# Mutating a nanobody against an FHA domain-containing protein

The target was an FHA domain-containing protein from unclassified Acidobacteriota.

Target sequence: MTITITVTKGGPSSPLVYQLTQARTSIGRAGGGADIEIDDPQVSALHCAVGVTQDMVRLCDLDSANGTYLNGERVEAAELEHLTEFCLGSTWLVVTIVPKHFNVSENSI

Starting nanobody, numbered sequentially along the chain: QVQLVESGGGSVQAGGSLRLSCAASGVISSISAMGWFRQAPGKQREFVAAIKLSLDETYYADSVKGRFTITRDNAKNTMYLQMDSLKPEDTAVYYCNAEARLGSRGRADYWGQGTQVTVSS

Every structure and binding outcome here was predicted by computation, and none was measured.

## 1. K52R

The CDR2 mutation K52R was expected to weaken the complex greatly relative to the starting design. K52 had hydrogen-bonded to the backbone of target L46 and L62 and rested against L62. With arginine, no reliable binding mode emerged. Since the charge was conserved, the site probably suited lysine's compact tip better than a broad guanidinium group.

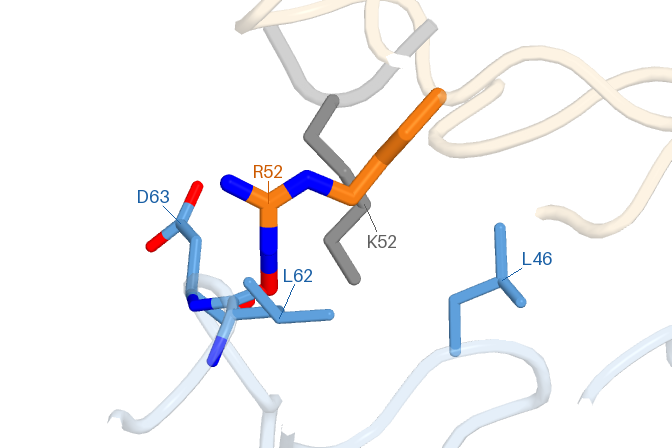
K52R beside target L46, L62 and D63, with the old side chain gray, the new one orange and target residues blue. Dashes in these pictures mark polar contacts in a single prediction; the description keeps to bonds found in a majority of the models.

## 2. R101K and R105G

In predicted binding, this CDR3 pair had the advantage over the best design so far. K101 kept the salt bridge to target D63 and the contact with A65, trading a hydrogen bond to D63's backbone for packing against that residue. Binder position 105 only grazed target N66, before and after. Neither mutation could be credited alone, and both were carried forward.

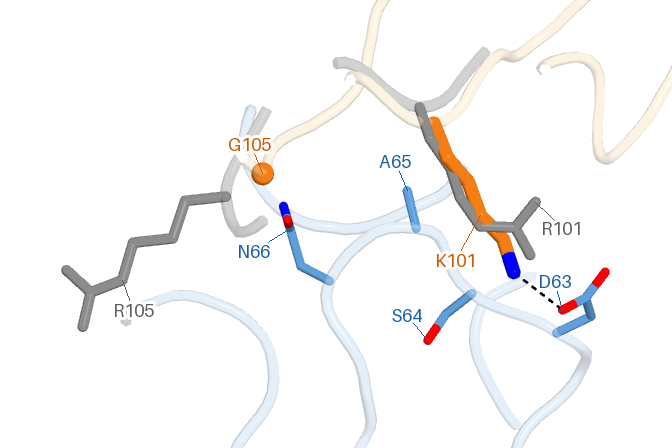
R101K and R105G with target D63, S64, A65 and N66.

## 3. A33R

Set against the new best design, A33R showed far inferior predicted binding. A33, in CDR1, had made no lasting target contact, yet the variant could not be placed reliably. There may have been no room for a long, charged side chain.

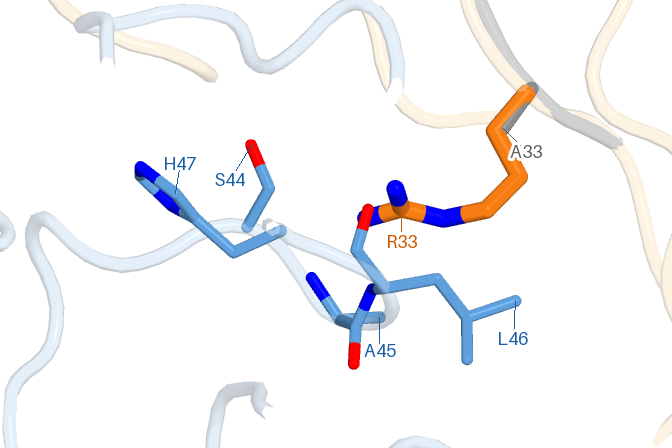
A33R overlaid on the earlier pose, with target S44, A45, L46 and H47.

## 4. R107P

With R107P in CDR3, the modelled target was engaged far worse than by the best design so far. R107 had touched target Q42 and hydrogen-bonded to the backbone of P41, despite lying near positive R29. The variant's placement was uncertain, perhaps because proline restricts the loop and cannot donate a hydrogen bond.

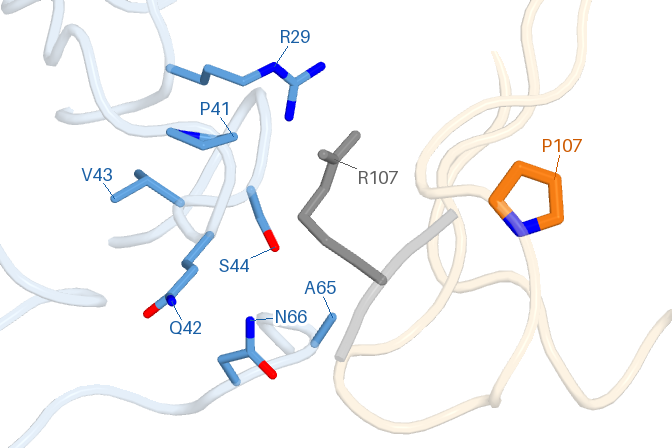
R107P overlaid on the earlier pose, near target R29, P41 and Q42.

## 5. Y59Q and G106N

Y59Q with G106N was predicted to be a much weaker binder than the best design so far. Y59 in CDR2 had rested on target L46, and the backbone of G106 in CDR3 had hydrogen-bonded to target N66. No convincing complex remained, possibly through loss of the aromatic surface or of glycine's flexibility.

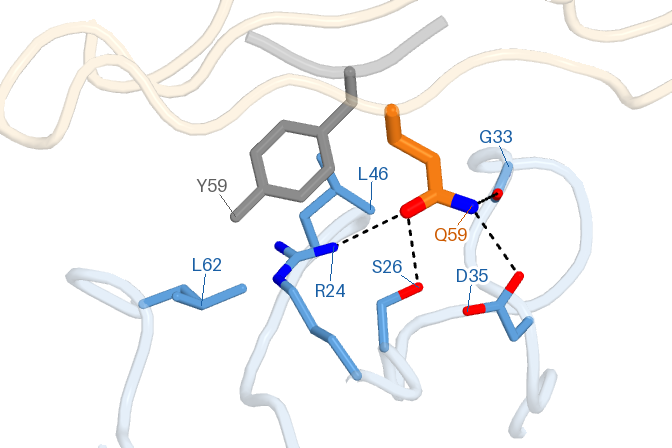
Y59Q amid target residues including R24, L46 and L62.

## 6. S32N and K52Y

Together, S32N and K52Y were expected to weaken the complex severely. S32 in CDR1 had only brushed target D63, whereas K52 had bonded to the backbone of target L46 and L62. The variant had no dependable pose. Step 1 made the loss of lysine the likelier cause.

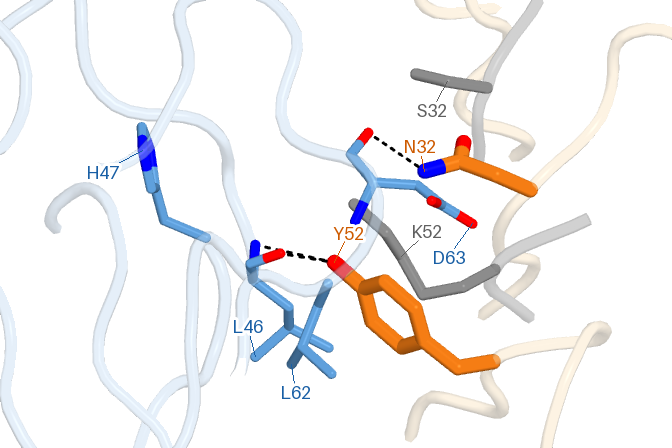
K52Y and S32N with target L46, H47, L62 and D63.

## 7. Y59F and G106L

Against Y59F with G106L, the best design so far held a large predicted advantage. No trustworthy pose showed what became of the contacts with target L46 and N66. Phenylalanine preserved the ring, so suspicion fell on the missing hydroxyl or the replaced glycine.

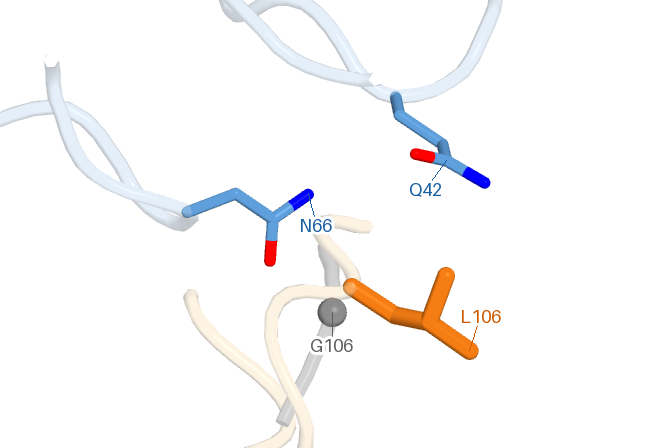
G106L overlaid on the earlier pose, with target Q42 and N66.

## 8. S54I and D109E

Compared with the best design so far, this pair was far inferior in computed binding. S54 in CDR2 had hydrogen-bonded to target D63, and D109 in CDR3 had formed a salt bridge with target R29. The variant lacked a reliable pose; isoleucine's branching or glutamate's extra length may have fitted poorly.

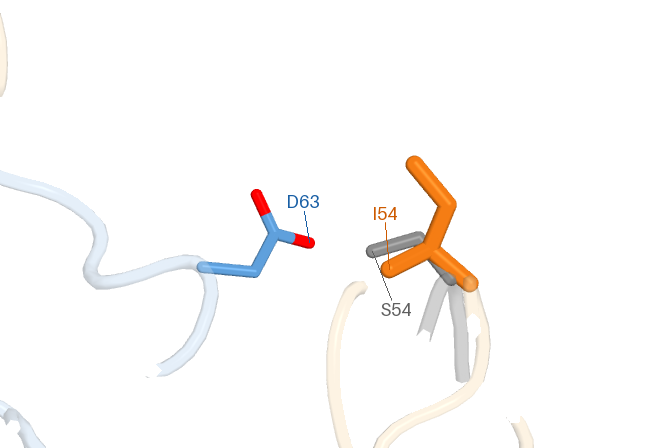
S54I overlaid on the earlier pose, with target D63.

## 9. S32G and S54G

With S32G and S54G in place, predicted engagement fell far below that of the best design so far. Both serines had lain by target D63, with S54 hydrogen-bonding to it. No clear binding mode survived, perhaps because the glycines loosened their loops.

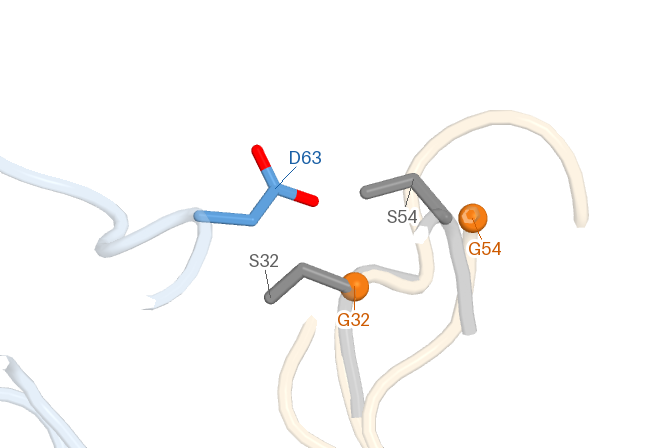
S54G and S32G overlaid on the earlier pose, with target D63.

## 10. S54V and R107V

The double valine variant was modelled as a weaker binder than the best design so far. V54 touched target D63 without serine's hydrogen bond, while V107 bonded backbone to backbone with target P41 and still met Q42.

Elsewhere, binder F47 lost target G32 and gained L46, and binder K52 and L55 gave up packing on target L62 for contacts with D63. This rearrangement may have outweighed any relief from repulsion near target R29.

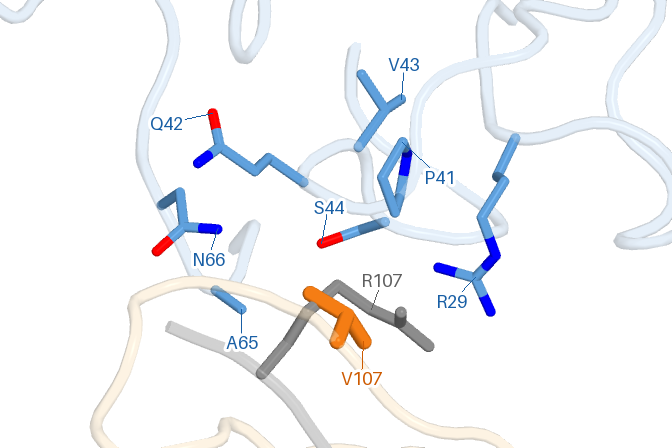
R107V among target residues including R29, P41 and Q42.

## 11. A50W and G106R

A50W with G106R was expected to give a much weaker complex than the best design so far. A50 in CDR2 had just reached target L46, and binder G106 had bonded to target N66. The variant could not be positioned with confidence, and either large replacement might have crowded the interface.

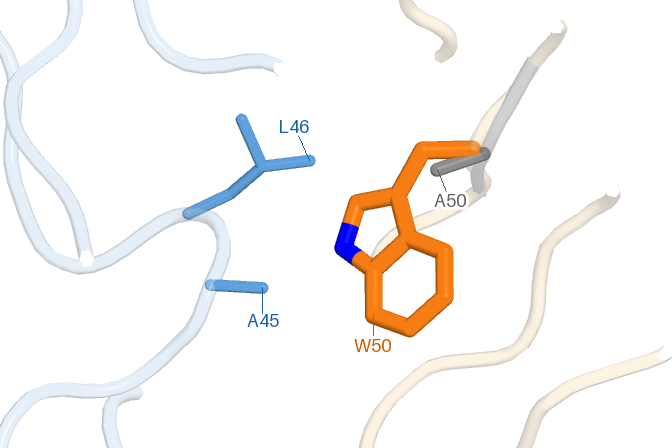
A50W overlaid on the earlier pose, with target A45 and L46.

## 12. S104G and R107I

Between this CDR3 pair and the best design so far, predicted binding favored the latter. I107 bonded through its backbone to target P41 and lay against Q42, V43, S44 and A65. Binder G104 newly grazed target Q42, and binder G105 gained a backbone hydrogen bond to target N66.

However, binder E99 lost its hydrogen bond to target S44, and binder F47 and K52 stopped packing against target G32 and L62, respectively. Local gains apparently did not repay those losses.

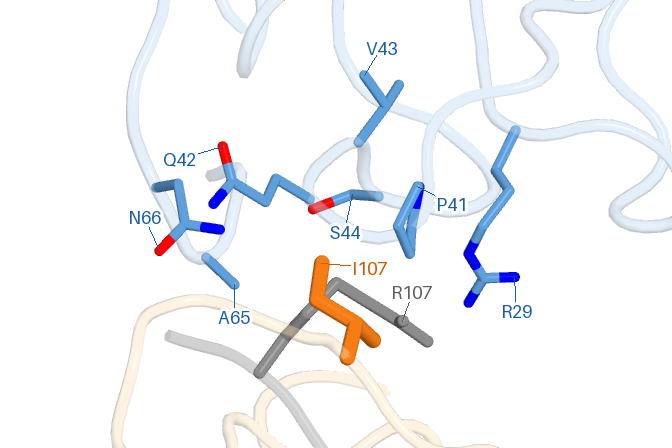
R107I near target P41, Q42, V43, S44 and A65.

## 13. S54K

Set against the best design so far, S54K was superior in predicted binding. Serine's hydrogen bond to target D63 gave way to packing against the same residue, so that bond was dispensable. A positive charge near the aspartate may have helped, although no salt bridge was seen. K54 was carried forward with K101 and G105.

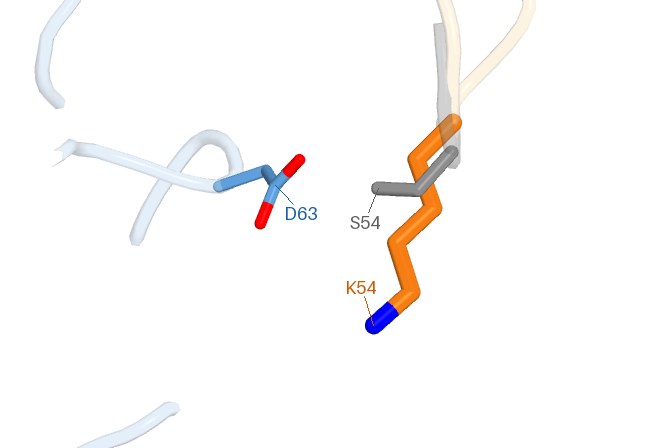
S54K beside target D63.

## 14. L55T and E57T

With L55T and E57T in CDR2, the modelled target was engaged far worse than by the new best design. L55 had rested against target L62, and E57 had formed a salt bridge with target R24. Neither threonine kept a steady contact, plausibly because this short, neutral residue offered neither leucine's hydrophobic reach nor glutamate's charge.

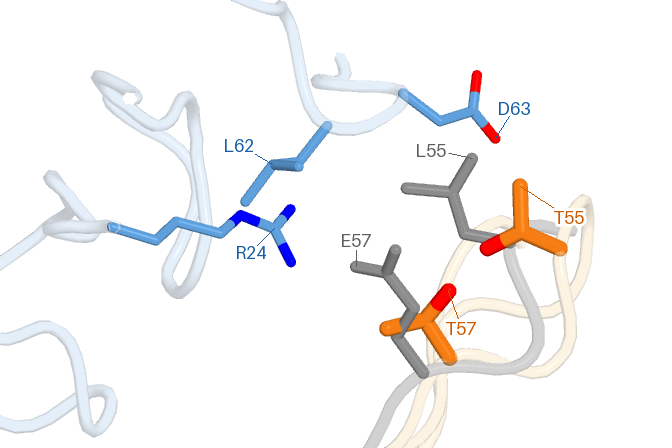
L55T and E57T with target R24, L62 and D63.

## 15. S32H and G106L

S32H with G106L was predicted to bind much more weakly than the best design so far. H32 gained a hydrogen bond to the backbone of target D63 and contact with S64, but L106 lost glycine's bond to target N66. Binder E99 also lost a salt bridge to target R29, and binder R107 its packing on target Q42. Replacing glycine may have distorted CDR3, though no step tested that change alone.

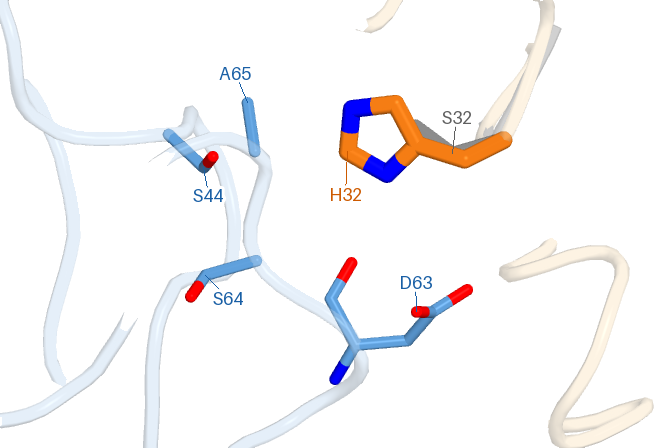
S32H with target S44, D63, S64 and A65.

## 16. Y59L and R107W

Y59L and R107W were expected to weaken the complex sharply. Binder Y59 had covered target L46, while binder R107 had lain against target R29 and Q42 and bonded to P41. With no credible pose for the variant, the contacts could not show which mutation was responsible.

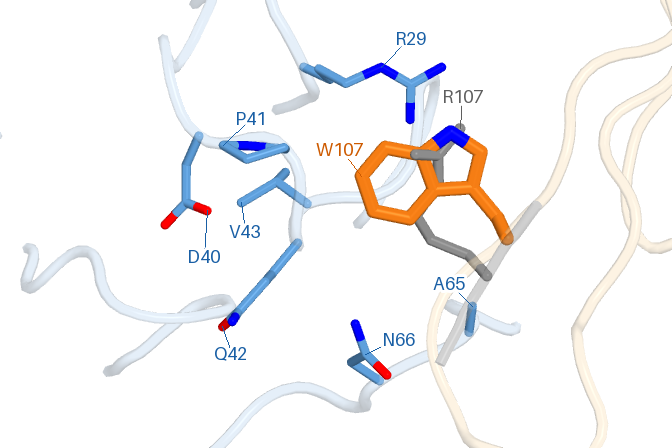
R107W near target R29, D40, P41 and Q42.

## 17. E99M and G106L

Against E99M with G106L, the predicted advantage went to the best design so far by a wide margin. E99 in CDR3 had paired with target R29 and hydrogen-bonded to S44 and the backbone of A45. The variant found no dependable placement. Methionine lacked the carboxylate for those bonds, but G106L could also have been responsible.

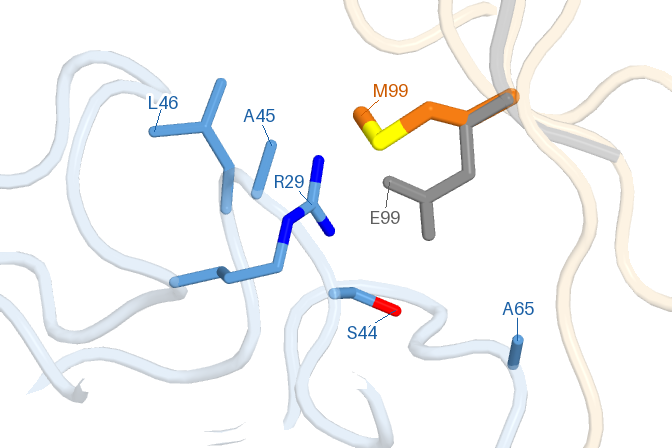
E99M overlaid on the earlier pose, near target R29, S44 and A45.

## 18. K54A and K101R

Beside the best design so far, K54A with K101R was far inferior in computed binding. Both lysines had contacted target D63, K101 through a salt bridge, and the variant had no reliable pose. Arginine had made that bridge in the starting design, which hinted that alanine at 54, or the combination, was the problem.

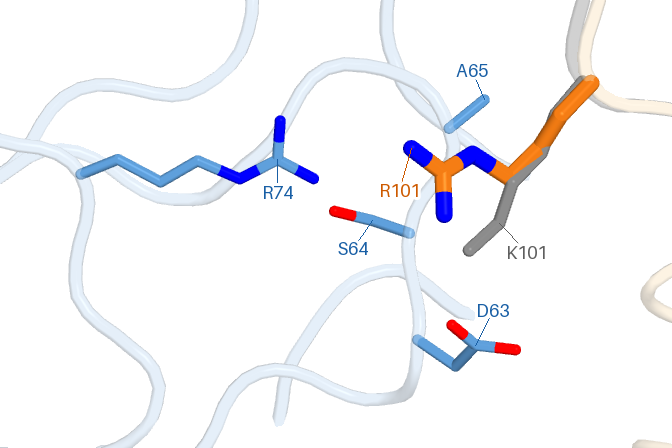
K101R overlaid on the earlier pose, with target D63, S64, A65 and R74.

## The final design and what the target favored

The best design overall carried S54K, R101K and R105G. It had a confidently modelled interface and was predicted to bind far better than the start.

Final sequence: QVQLVESGGGSVQAGGSLRLSCAASGVISSISAMGWFRQAPGKQREFVAAIKLKLDETYYADSVKGRFTITRDNAKNTMYLQMDSLKPEDTAVYYCNAEAKLGSGGRADYWGQGTQVTVSS

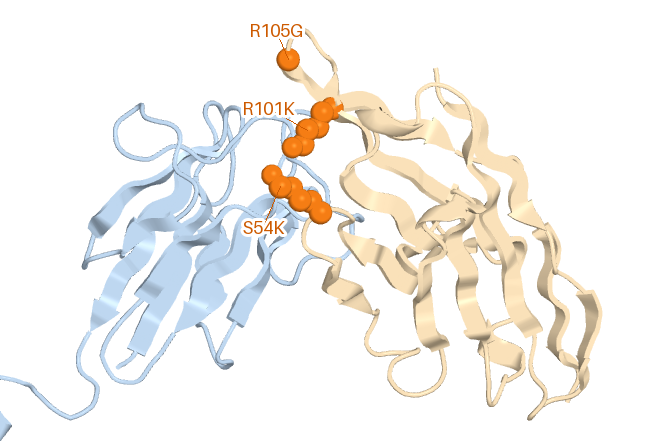
The final complex, with the target pale blue, the binder pale orange and the side chains changed from the start as orange spheres.

The predictions favored complementary charges: binder lysines at 54 and 101 by target D63, glutamate at 57 facing target R24, and acidic E99 and D109 facing target R29. They also favored hydrogen bonds to the target's backbone, from binder K52 to L46 and L62, from binder E99 to A45, and from binder R107 to P41. Aromatic and hydrophobic side chains completed the interface, with framework F37 and F47 over target G32, F47 also over G33, and binder L55 and Y59 against target L62 and L46, respectively.

The clearest things to avoid in the binder were arginine at 33 or 52 and proline at 107, each tested alone. Paired mutations argued more tentatively for keeping glycine at 106, whose backbone bonded to target N66, for keeping tyrosine at 59, and against hydrophobic replacements at 54 or 107.